Interviewer: The target is a PqqD family chaperone from lasso peptide biosynthesis, found in Actinomycetes. Target sequence: MSFSLAPHVSMTDMGQSLVLLNERSGGYWLLNATGAVVVRLLLQGVSVPEVVAQLGRSHPASVHRIPTDVEKLLVSLREARVVTP
The binder is an antibody Fv, a heavy and a light variable domain, numbered straight along each chain. Starting design: VH: DVQLQESGPSLVKPSQTLSLTCSVTGDSISTDGASWIRKFPGNRLEYMGYVGLQYYKLYNPSLKSRISITRDTSKNQYYLDLNSVTTEDTATYYCANGDWDYWGQGTLVTVSA VL: DIVLTQSPATLSVTPGNSVSLSCRASQSIDKGLHWYQQKSHESPRLLIKAVSILVSGIPSRFSGSGSGTDFTLSINSVETEDFGMYFCQQVYDYPWTFGGGTKLEIK

Predicted structure:
Amino acid sequence: MSFSLAPHVSMTDMGQSLVLLNERSGGYWLLNATGAVVVRLLLQGVSVPEVVAQLGRSHPASVHRIPTDVEKLLVSLREARVVTP
Amino acid sequence: DVQLQESGPSLVKPSQTLSLTCSVTGDSISTDGASWIRKFPGNRLEYMGYVGLQYYKLYNPSLKSRISITRDTSKNQYYLDLNSVTTEDTATYYCANGDWDYWGQGTLVTVSA
Amino acid sequence: DIVLTQSPATLSVTPGNSVSLSCRASQSIDKGLHWYQQKSHESPRLLIKAVSILVSGIPSRFSGSGSGTDFTLSINSVETEDFGMYFCQQVYDYPWTFGGGTKLEIK
């Protein structure tokens, strides 16, 4: 139900970007400004539809691509085992 | 080029479930999502909802208890199920790709006793 | 839900003349507005994204303007293939809603 960081993963704020670090493996993922916004909102409990809506308001020309782009990001983060569920 | 085509029954009785298929050719749906939109008599359009990559779904709140949108990547198809239909669900139903630049031709569904 | 009001409901024009179609939102939607064309017996066709961004392949005689609550689609030198329905769609807040349409017809 709720979105969270995976075990042993920490988050470091890099201004507009975000680093997710697996403290066990040493692997890390740099998220650009848009990806950082998505992860921060989801960690605050904002639903995926609401994340899409907020991104669409700031990027109206891309609103049609935002749902797919957010889901691609989430798939990649889950495959990297840095987030749950 | 991506092409979408809706198919399903053209007549459904009230209280039944309306089930439509959107068949996609020209690209795989594994990396894209899709939307369903309907046009009522009188030219009113309604965004019904979408299905994405990992079954993340967005439904119009006015339909949320009645609507289900699913997909089967092995058949390259999307599906719309709308339960408990009434005559107010009579409309032309369209599927569209994630970019909304490719739409199916639409299929008219009439709900009548 | 955000309501979009399109006016006029019907607009008659002689080919070669220019027209403007109006869409007004019930609240500010910034630049979150798309325009579609739908000809008889066809599916909707996206013309313009985010008020003023012309979709690839759409003729340059189409243009859009506005922000906030008042938006305009302009067609310079209307051609016979331009007749049909035009819809605006807000993409600012879900559910994304459509206007009631303007029918563009030959005078």
How does it sit?

Designer: It lies across a helical surface of the target. In the model, heavy-chain Y50 covers target P67, while L53 and Y56 meet target E71. Heavy-chain D99 and W100 reach target H64. Light-chain H34, V91 and W96 gather around target V63, A50 rests on target P60 and A61, and D93 forms a salt bridge with target R57. Everything here, structures and binding verdicts alike, is computed: the verdicts come from scoring the interfaces of predicted complexes, not from measurement.

Interviewer: Good or bad for binding: heavy-chain D32→F + Y50→N + Q54→I?

Designer: Bad, by the prediction, so the starting design stays the best design so far. Before the round, Y50 packs against target P67, while D32 and Q54 only graze target T68 and V75. Afterwards the model can't place any of the three reliably. One possible reason is that N50 lacks the aromatic ring that covers the proline, but the three mutations aren't separated.

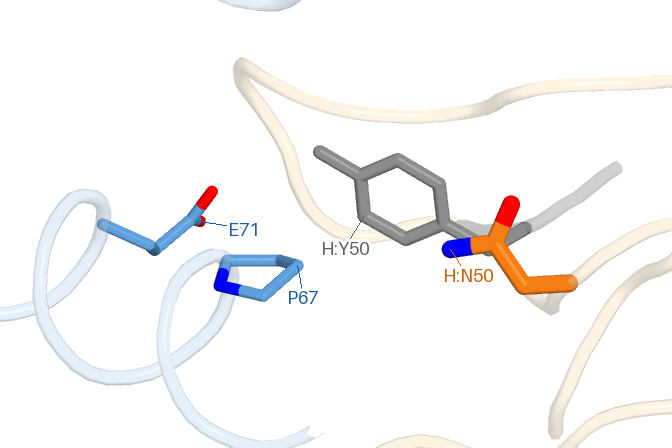
Close-up of heavy-chain Y50→N, old side chain gray and new one orange, with target P67 and E71 in blue. Only one of the repeated predictions is pictured each time, with dashes for its possible hydrogen bonds; a bond that most other predictions lack is treated as absent in the text.

Interviewer: Is light-chain D30→W + A50→Y + V91→L likely to make the binder stickier toward the target?

Designer: No, it is likely less sticky, and the mutations are dropped. A50 sits on target P60 and A61, and V91 on target V63; D30 has no lasting contact. The new side chains get no dependable placement. All three are larger than the ones they replace, so crowding is a fair suspicion.

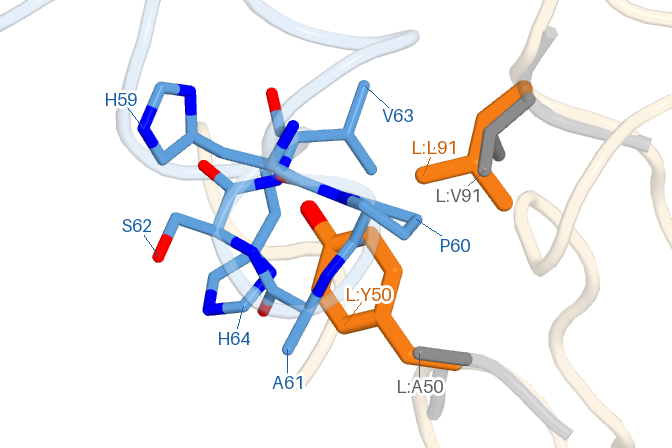
Light-chain A50→Y and V91→L, laid onto the earlier design's pose, near target H59, P60, A61, S62, V63 and H64.

Interviewer: Does heavy-chain D32→N + light-chain Y92→H cost us anything in binding to the target?

Designer: No, it is predicted to gain binding, and this becomes the best design so far. Yet the contacts barely move: N32 still just brushes target T68, and H92 still packs on target R57, as Y92 does. Elsewhere, the backbone of heavy-chain Y55 picks up an H-bond to target E71. Nothing here shows which mutation helps.

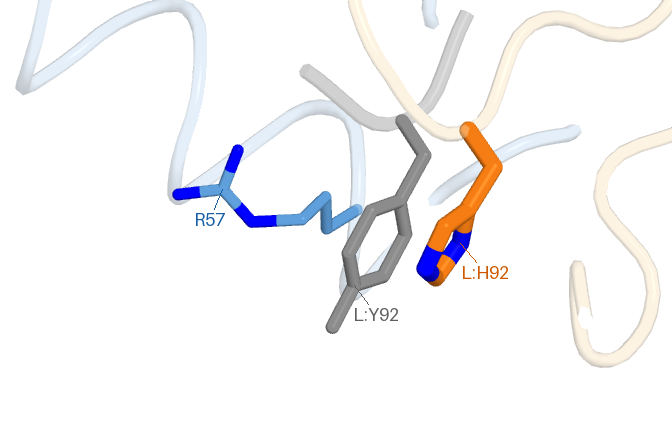
Close-up of light-chain Y92→H beside target R57.

Interviewer: What's the likely effect of heavy-chain L53→G + Y56→F + light-chain H34→A + D93→R?

Designer: Likely a large loss in binding, so none of it is kept. L53 packs on target T68, E71 and K72, and Y56 spreads over P49, V52, P67 and E71. On the light chain, H34 lightly touches P60 and V63, and D93 pairs with R57. The variant has no trustworthy interface. D93→R is a plausible contributor, since it puts a positive charge where a negative one faces arginine.

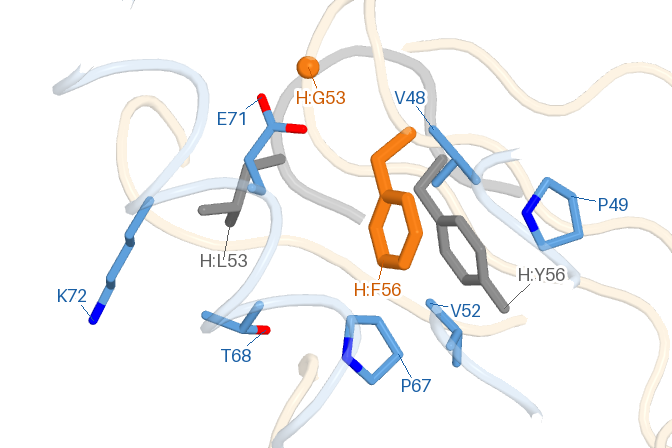
Close-up of heavy-chain Y56→F and L53→G, with target V48, P49, V52, P67, T68, E71 and K72.

Interviewer: Evaluate heavy-chain G98→D + D99→G + light-chain Y94→Q: better binder, worse binder, or equivalent?

Designer: Better binder, as predicted, and the new best design so far. The acid in CDR-H3 effectively moves one place along. D98 now H-bonds to target T68, where G98 only skimmed H64 and R65, while G99 gives up the packing D99 had on H64. Position 94 has no steady contact either way. The light-chain D93 salt bridge to R57 disappears, so the new polar contact may outweigh that loss.

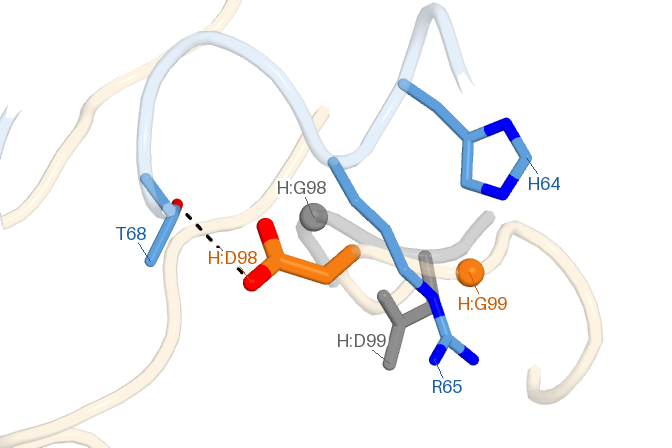
Close-up of heavy-chain G98→D and D99→G, with target H64, R65 and T68.

Interviewer: Is the heavy-chain T31→S + G52→Y + Y56→F + D101→Y variant worth pursuing for binding?

Designer: No, it is predicted to bind far worse, and the previous design stands. T31's backbone H-bonds to target K72, G52 just touches E71, Y56 packs broadly around P67, and D101 has no steady contact. The model loses confidence in all four positions. Replacing glycine with bulky tyrosine at 52 could crowd the surface, though the round can't isolate it.

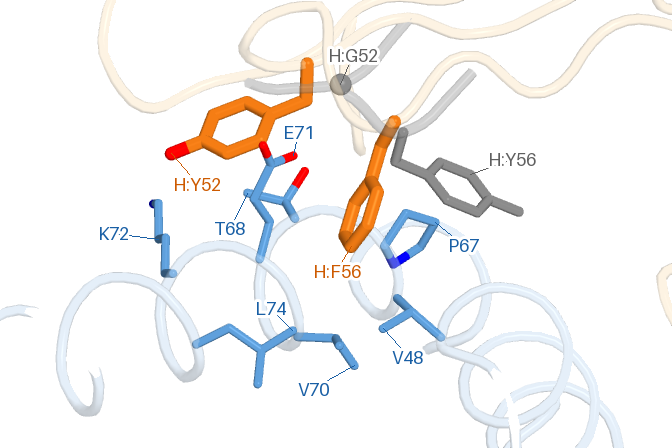
Close-up of heavy-chain Y56→F and G52→Y, with target V48, P67, T68, V70, E71, K72 and L74.

Interviewer: Good or bad for binding: heavy-chain Y56→L + light-chain K49→R?

Designer: Neither good nor bad, on the prediction; the best design so far is unchanged. L56 still packs on target P49, P67 and E71, swaps V52 for V48, and keeps its backbone H-bond to E71. R49 gains an H-bond to H64. Leucine is greasy enough to cover much of the same patch, which suggests that Y56's hydroxyl isn't essential.

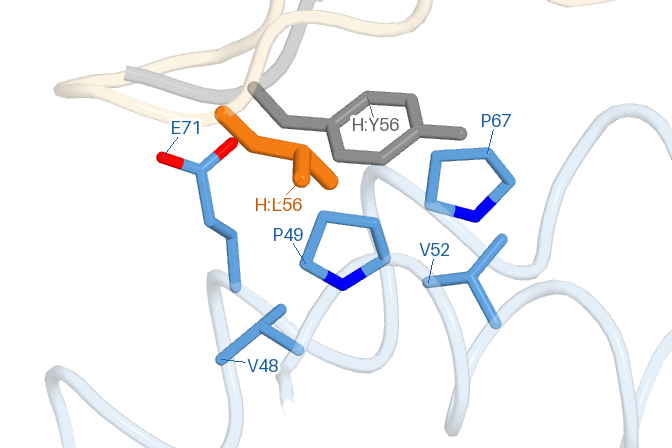
Close-up of heavy-chain Y56→L, with target V48, P49, V52, P67 and E71.

Interviewer: Is heavy-chain T31→S + L53→Q + W100→M + light-chain D93→N likely to make the binder stickier toward the target?

Designer: Yes, likely stickier, so all four mutations carry forward. S31 packs on target K72 in place of T31's backbone H-bond. Q53 keeps its backbone H-bond to E71 but no longer packs on T68 or K72. M100 stays on H64 without V63, and N93 still only brushes R57. Light-chain Q89 gains an H-bond to H64. Polar glutamine may suit the charged E71 and K72 area, but credit belongs to the set.

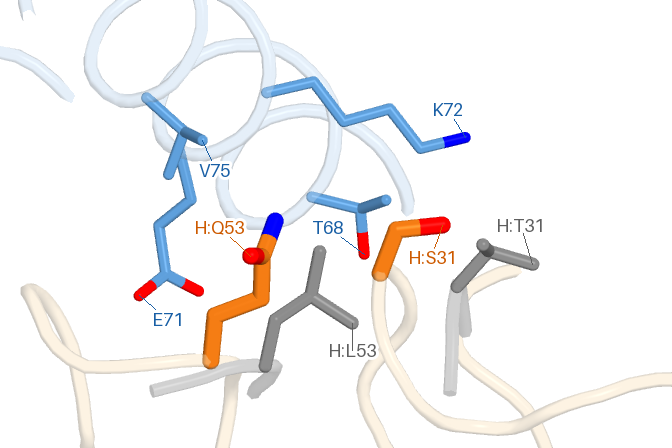
Close-up of heavy-chain L53→Q and T31→S, with target T68, E71, K72 and V75.

Interviewer: Does heavy-chain Q53→L + G99→D cost us anything in binding to the target?

Designer: Yes, binding is predicted to be lost, and the best design so far keeps Q53 and G99. On paper there are gains: L53 packs more widely, over T68, E71 and K72, and D99 forms a salt bridge with target R65. But Y50 loses its H-bond to T68, and Y55 its packing on E71. Those losses may outweigh the new charge pair.

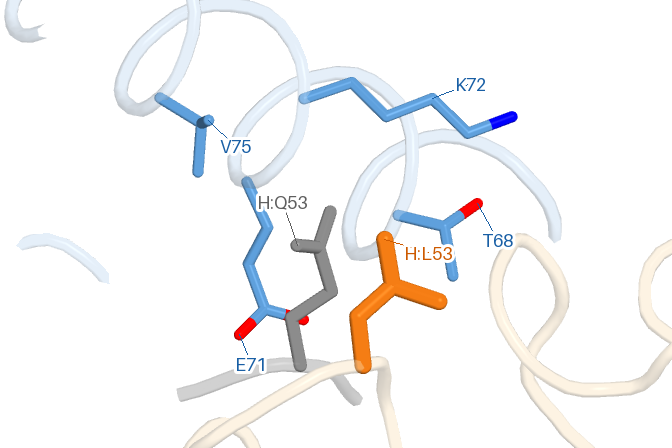
Close-up of heavy-chain Q53→L, with target T68, E71, K72 and V75.

Interviewer: What's the likely effect of heavy-chain S31→Q + light-chain V91→Y?

Designer: Likely a large loss in binding; both mutations are discarded. S31 packs on target K72 and V91 on target V63, and neither replacement settles into a believable position. Both are much bigger than what they replace, so lack of room is a reasonable guess.

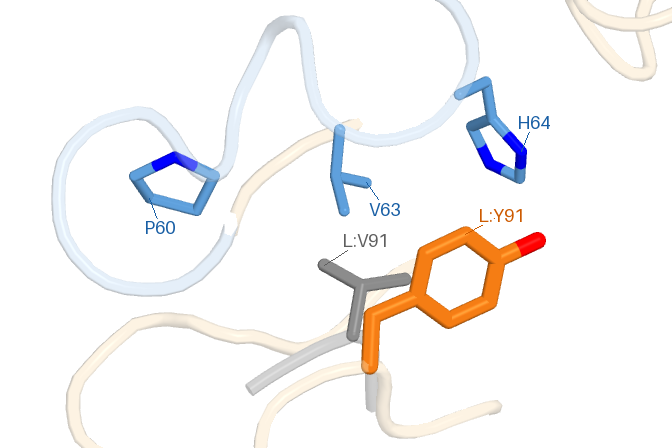
Close-up of light-chain V91→Y, with target P60, V63 and H64.

Interviewer: Evaluate heavy-chain G52→N + D98→Q + light-chain H92→E: better binder, worse binder, or equivalent?

Designer: A much worse binder, as predicted, so the earlier design holds. D98 by now has a salt bridge with target R65 as well as its H-bond to T68. G52 grazes E71, and H92 packs on R57. The variant's interface can't be modelled with confidence. Uncharged glutamine can't keep the salt bridge, which may matter. E92 might have been expected to suit R57, so that part remains unexplained.

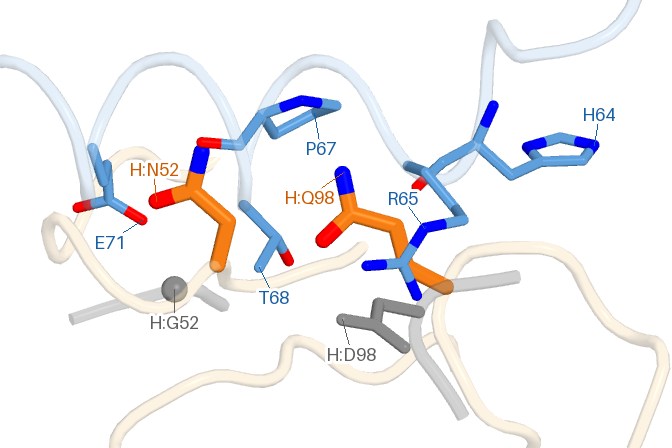
Heavy-chain D98→Q and G52→N, laid onto the earlier design's pose, with target H64, R65, P67, T68 and E71.

Interviewer: Is the light-chain P95→V + W96→Y variant worth pursuing for binding?

Designer: Yes, it is predicted to bind better, and it becomes the best design so far. Y96 packs on target V63 and H64 just as W96 does, and position 95 has no steady contact before or after. Heavy-chain Y55 also gains packing on R78. A smaller aromatic ring evidently still serves in the model, but the contacts don't really explain the improvement.

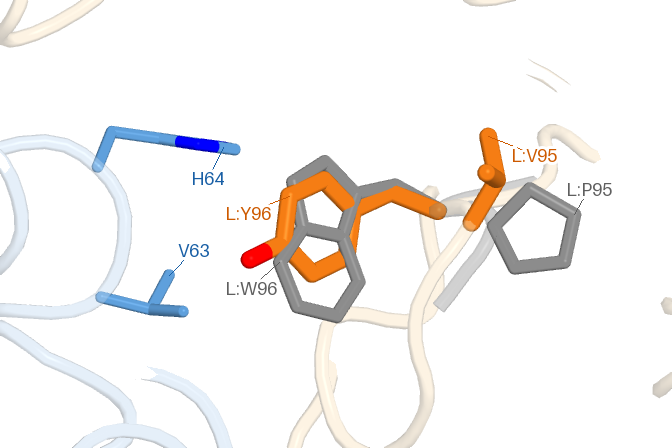
Close-up of light-chain W96→Y and P95→V, with target V63 and H64.

Interviewer: Good or bad for binding: heavy-chain Y50→Q + light-chain A50→S?

Designer: Bad, and by a wide margin in the prediction; neither is kept. Heavy-chain Y50 packs on target P67 and H-bonds to T68. Q50 has neither contact, only an H-bond to the backbone of H64. Light-chain S50 still packs on P60 and A61, so the heavy-chain change looks the likelier culprit: glutamine has no ring to lay on proline. Heavy-chain Y55 also loses its contacts with R78.

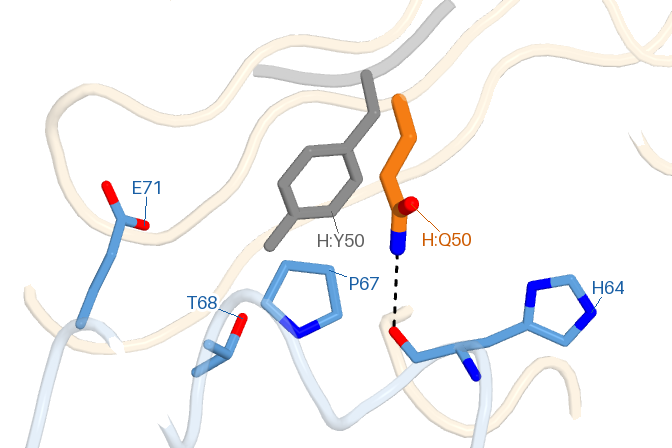
Close-up of heavy-chain Y50→Q, with target H64, P67, T68 and E71.

Interviewer: Is heavy-chain G99→L + light-chain V91→T likely to make the binder stickier toward the target?

Designer: No, likely unchanged, so the best design so far stays put. L99 packs on target R65, which G99 only skims, and T91 still packs on V63. Against that, D98 loses packing on T68, and light-chain Q89 its H-bond to H64. Gains and losses seem to offset. Threonine is close to valine in size, which may be why it fits.

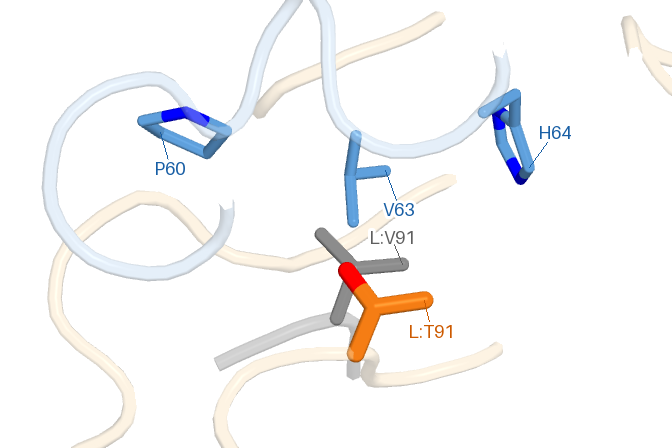
Close-up of light-chain V91→T, with target P60, V63 and H64.

Interviewer: Does heavy-chain Y55→W + light-chain H34→R cost us anything in binding to the target?

Designer: Yes, some binding is predicted to be lost, and the mutations go no further. W55 still packs on target E71, L74 and R78 and adds V75, but loses Y55's H-bond to R78. R34 touches only H64, lightly. Heavy-chain Y50 also loses its H-bond to T68. Extra aromatic surface apparently doesn't make up for the lost polar contacts.

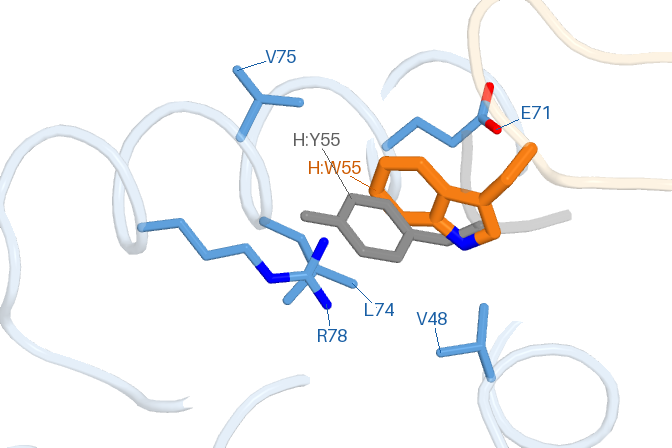
Close-up of heavy-chain Y55→W, with target V48, E71, L74, V75 and R78.

Interviewer: What's the likely effect of heavy-chain D98→Q + light-chain Q94→W?

Designer: Likely a large loss in binding, so D98 and Q94 remain. Q98 still packs on target T68, but its H-bond there and the salt bridge with R65 are gone. W94 loses the packing Q94 has on A53. The missing negative charge opposite arginine is the natural suspect, though W94 may share the blame.

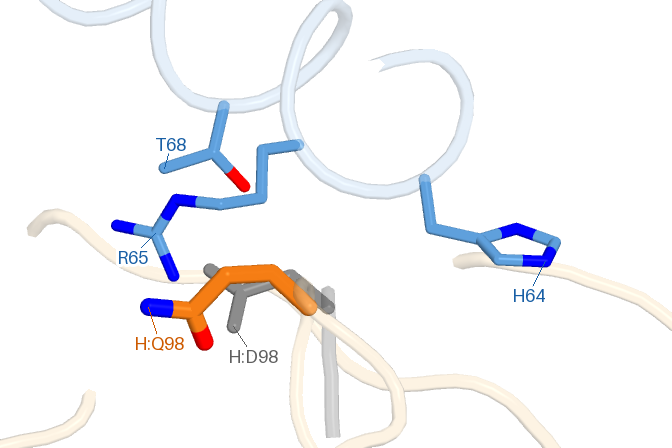
Close-up of heavy-chain D98→Q, with target H64, R65 and T68.

Interviewer: Evaluate heavy-chain Y50→D + light-chain V91→L: better binder, worse binder, or equivalent?

Designer: A much worse binder, according to the prediction, and the best design so far survives. Y50 gives up its place on target P67 and T68, V91 its place on V63, and neither replacement is modelled reliably. Aspartate is small and charged, a poor substitute for an aromatic ring on proline, but L91 could contribute too.

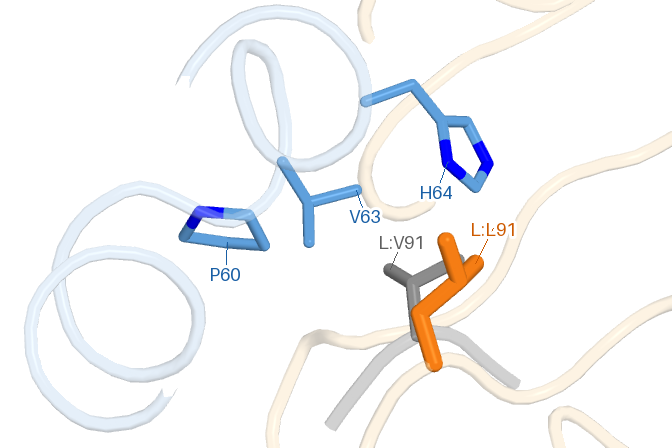
Light-chain V91→L, laid onto the earlier design's pose, with target P60, V63 and H64.

Interviewer: So which design comes out on top?

Designer: The one from the light-chain P95→V + W96→Y round, predicted to be far better than the start, with a confidently modelled interface. Final design: VH: DVQLQESGPSLVKPSQTLSLTCSVTGDSISSNGASWIRKFPGNRLEYMGYVGQQYYKLYNPSLKSRISITRDTSKNQYYLDLNSVTTEDTATYYCANDGMDYWGQGTLVTVSA VL: DIVLTQSPATLSVTPGNSVSLSCRASQSIDKGLHWYQQKSHESPRLLIKAVSILVSGIPSRFSGSGSGTDFTLSINSVETEDFGMYFCQQVHNQVYTFGGGTKLEIK

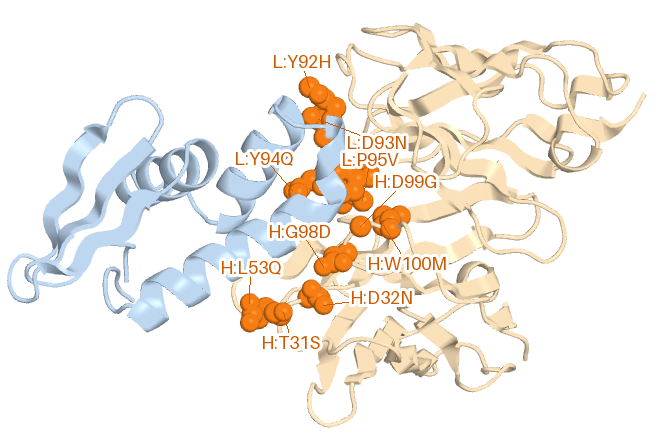
The whole final complex, target pale blue and binder pale orange, with side chains that differ from the start as orange spheres.

Interviewer: What does this target want from a binder?

Designer: On the heavy chain, the predictions favor an aromatic at 50, over target P67 and T68; N, Q and D all sit in losing rounds. They favor tyrosine at 55, reaching E71, L74 and R78, and a large greasy residue at 56, where leucine holds up as well as tyrosine. Position 98 wants an acid facing R65 and T68; glutamine fails there twice, each time with company. Glutamine at 53 and a small residue at 31 sit in the best design.

On the light chain, they favor a small side chain at 50 against P60 and A61, valine or threonine at 91 against V63, and an aromatic at 96 against V63 and H64. Histidine at 92 suits R57.

What to avoid, with less certainty because the mutations come in groups: bulk at light-chain 50 and 91, anything replacing glycine at heavy-chain 52, and arginine at light-chain 93, facing R57. And a new contact isn't proof of progress: the added salt bridge at heavy-chain 99 arrives in a round predicted to lose binding.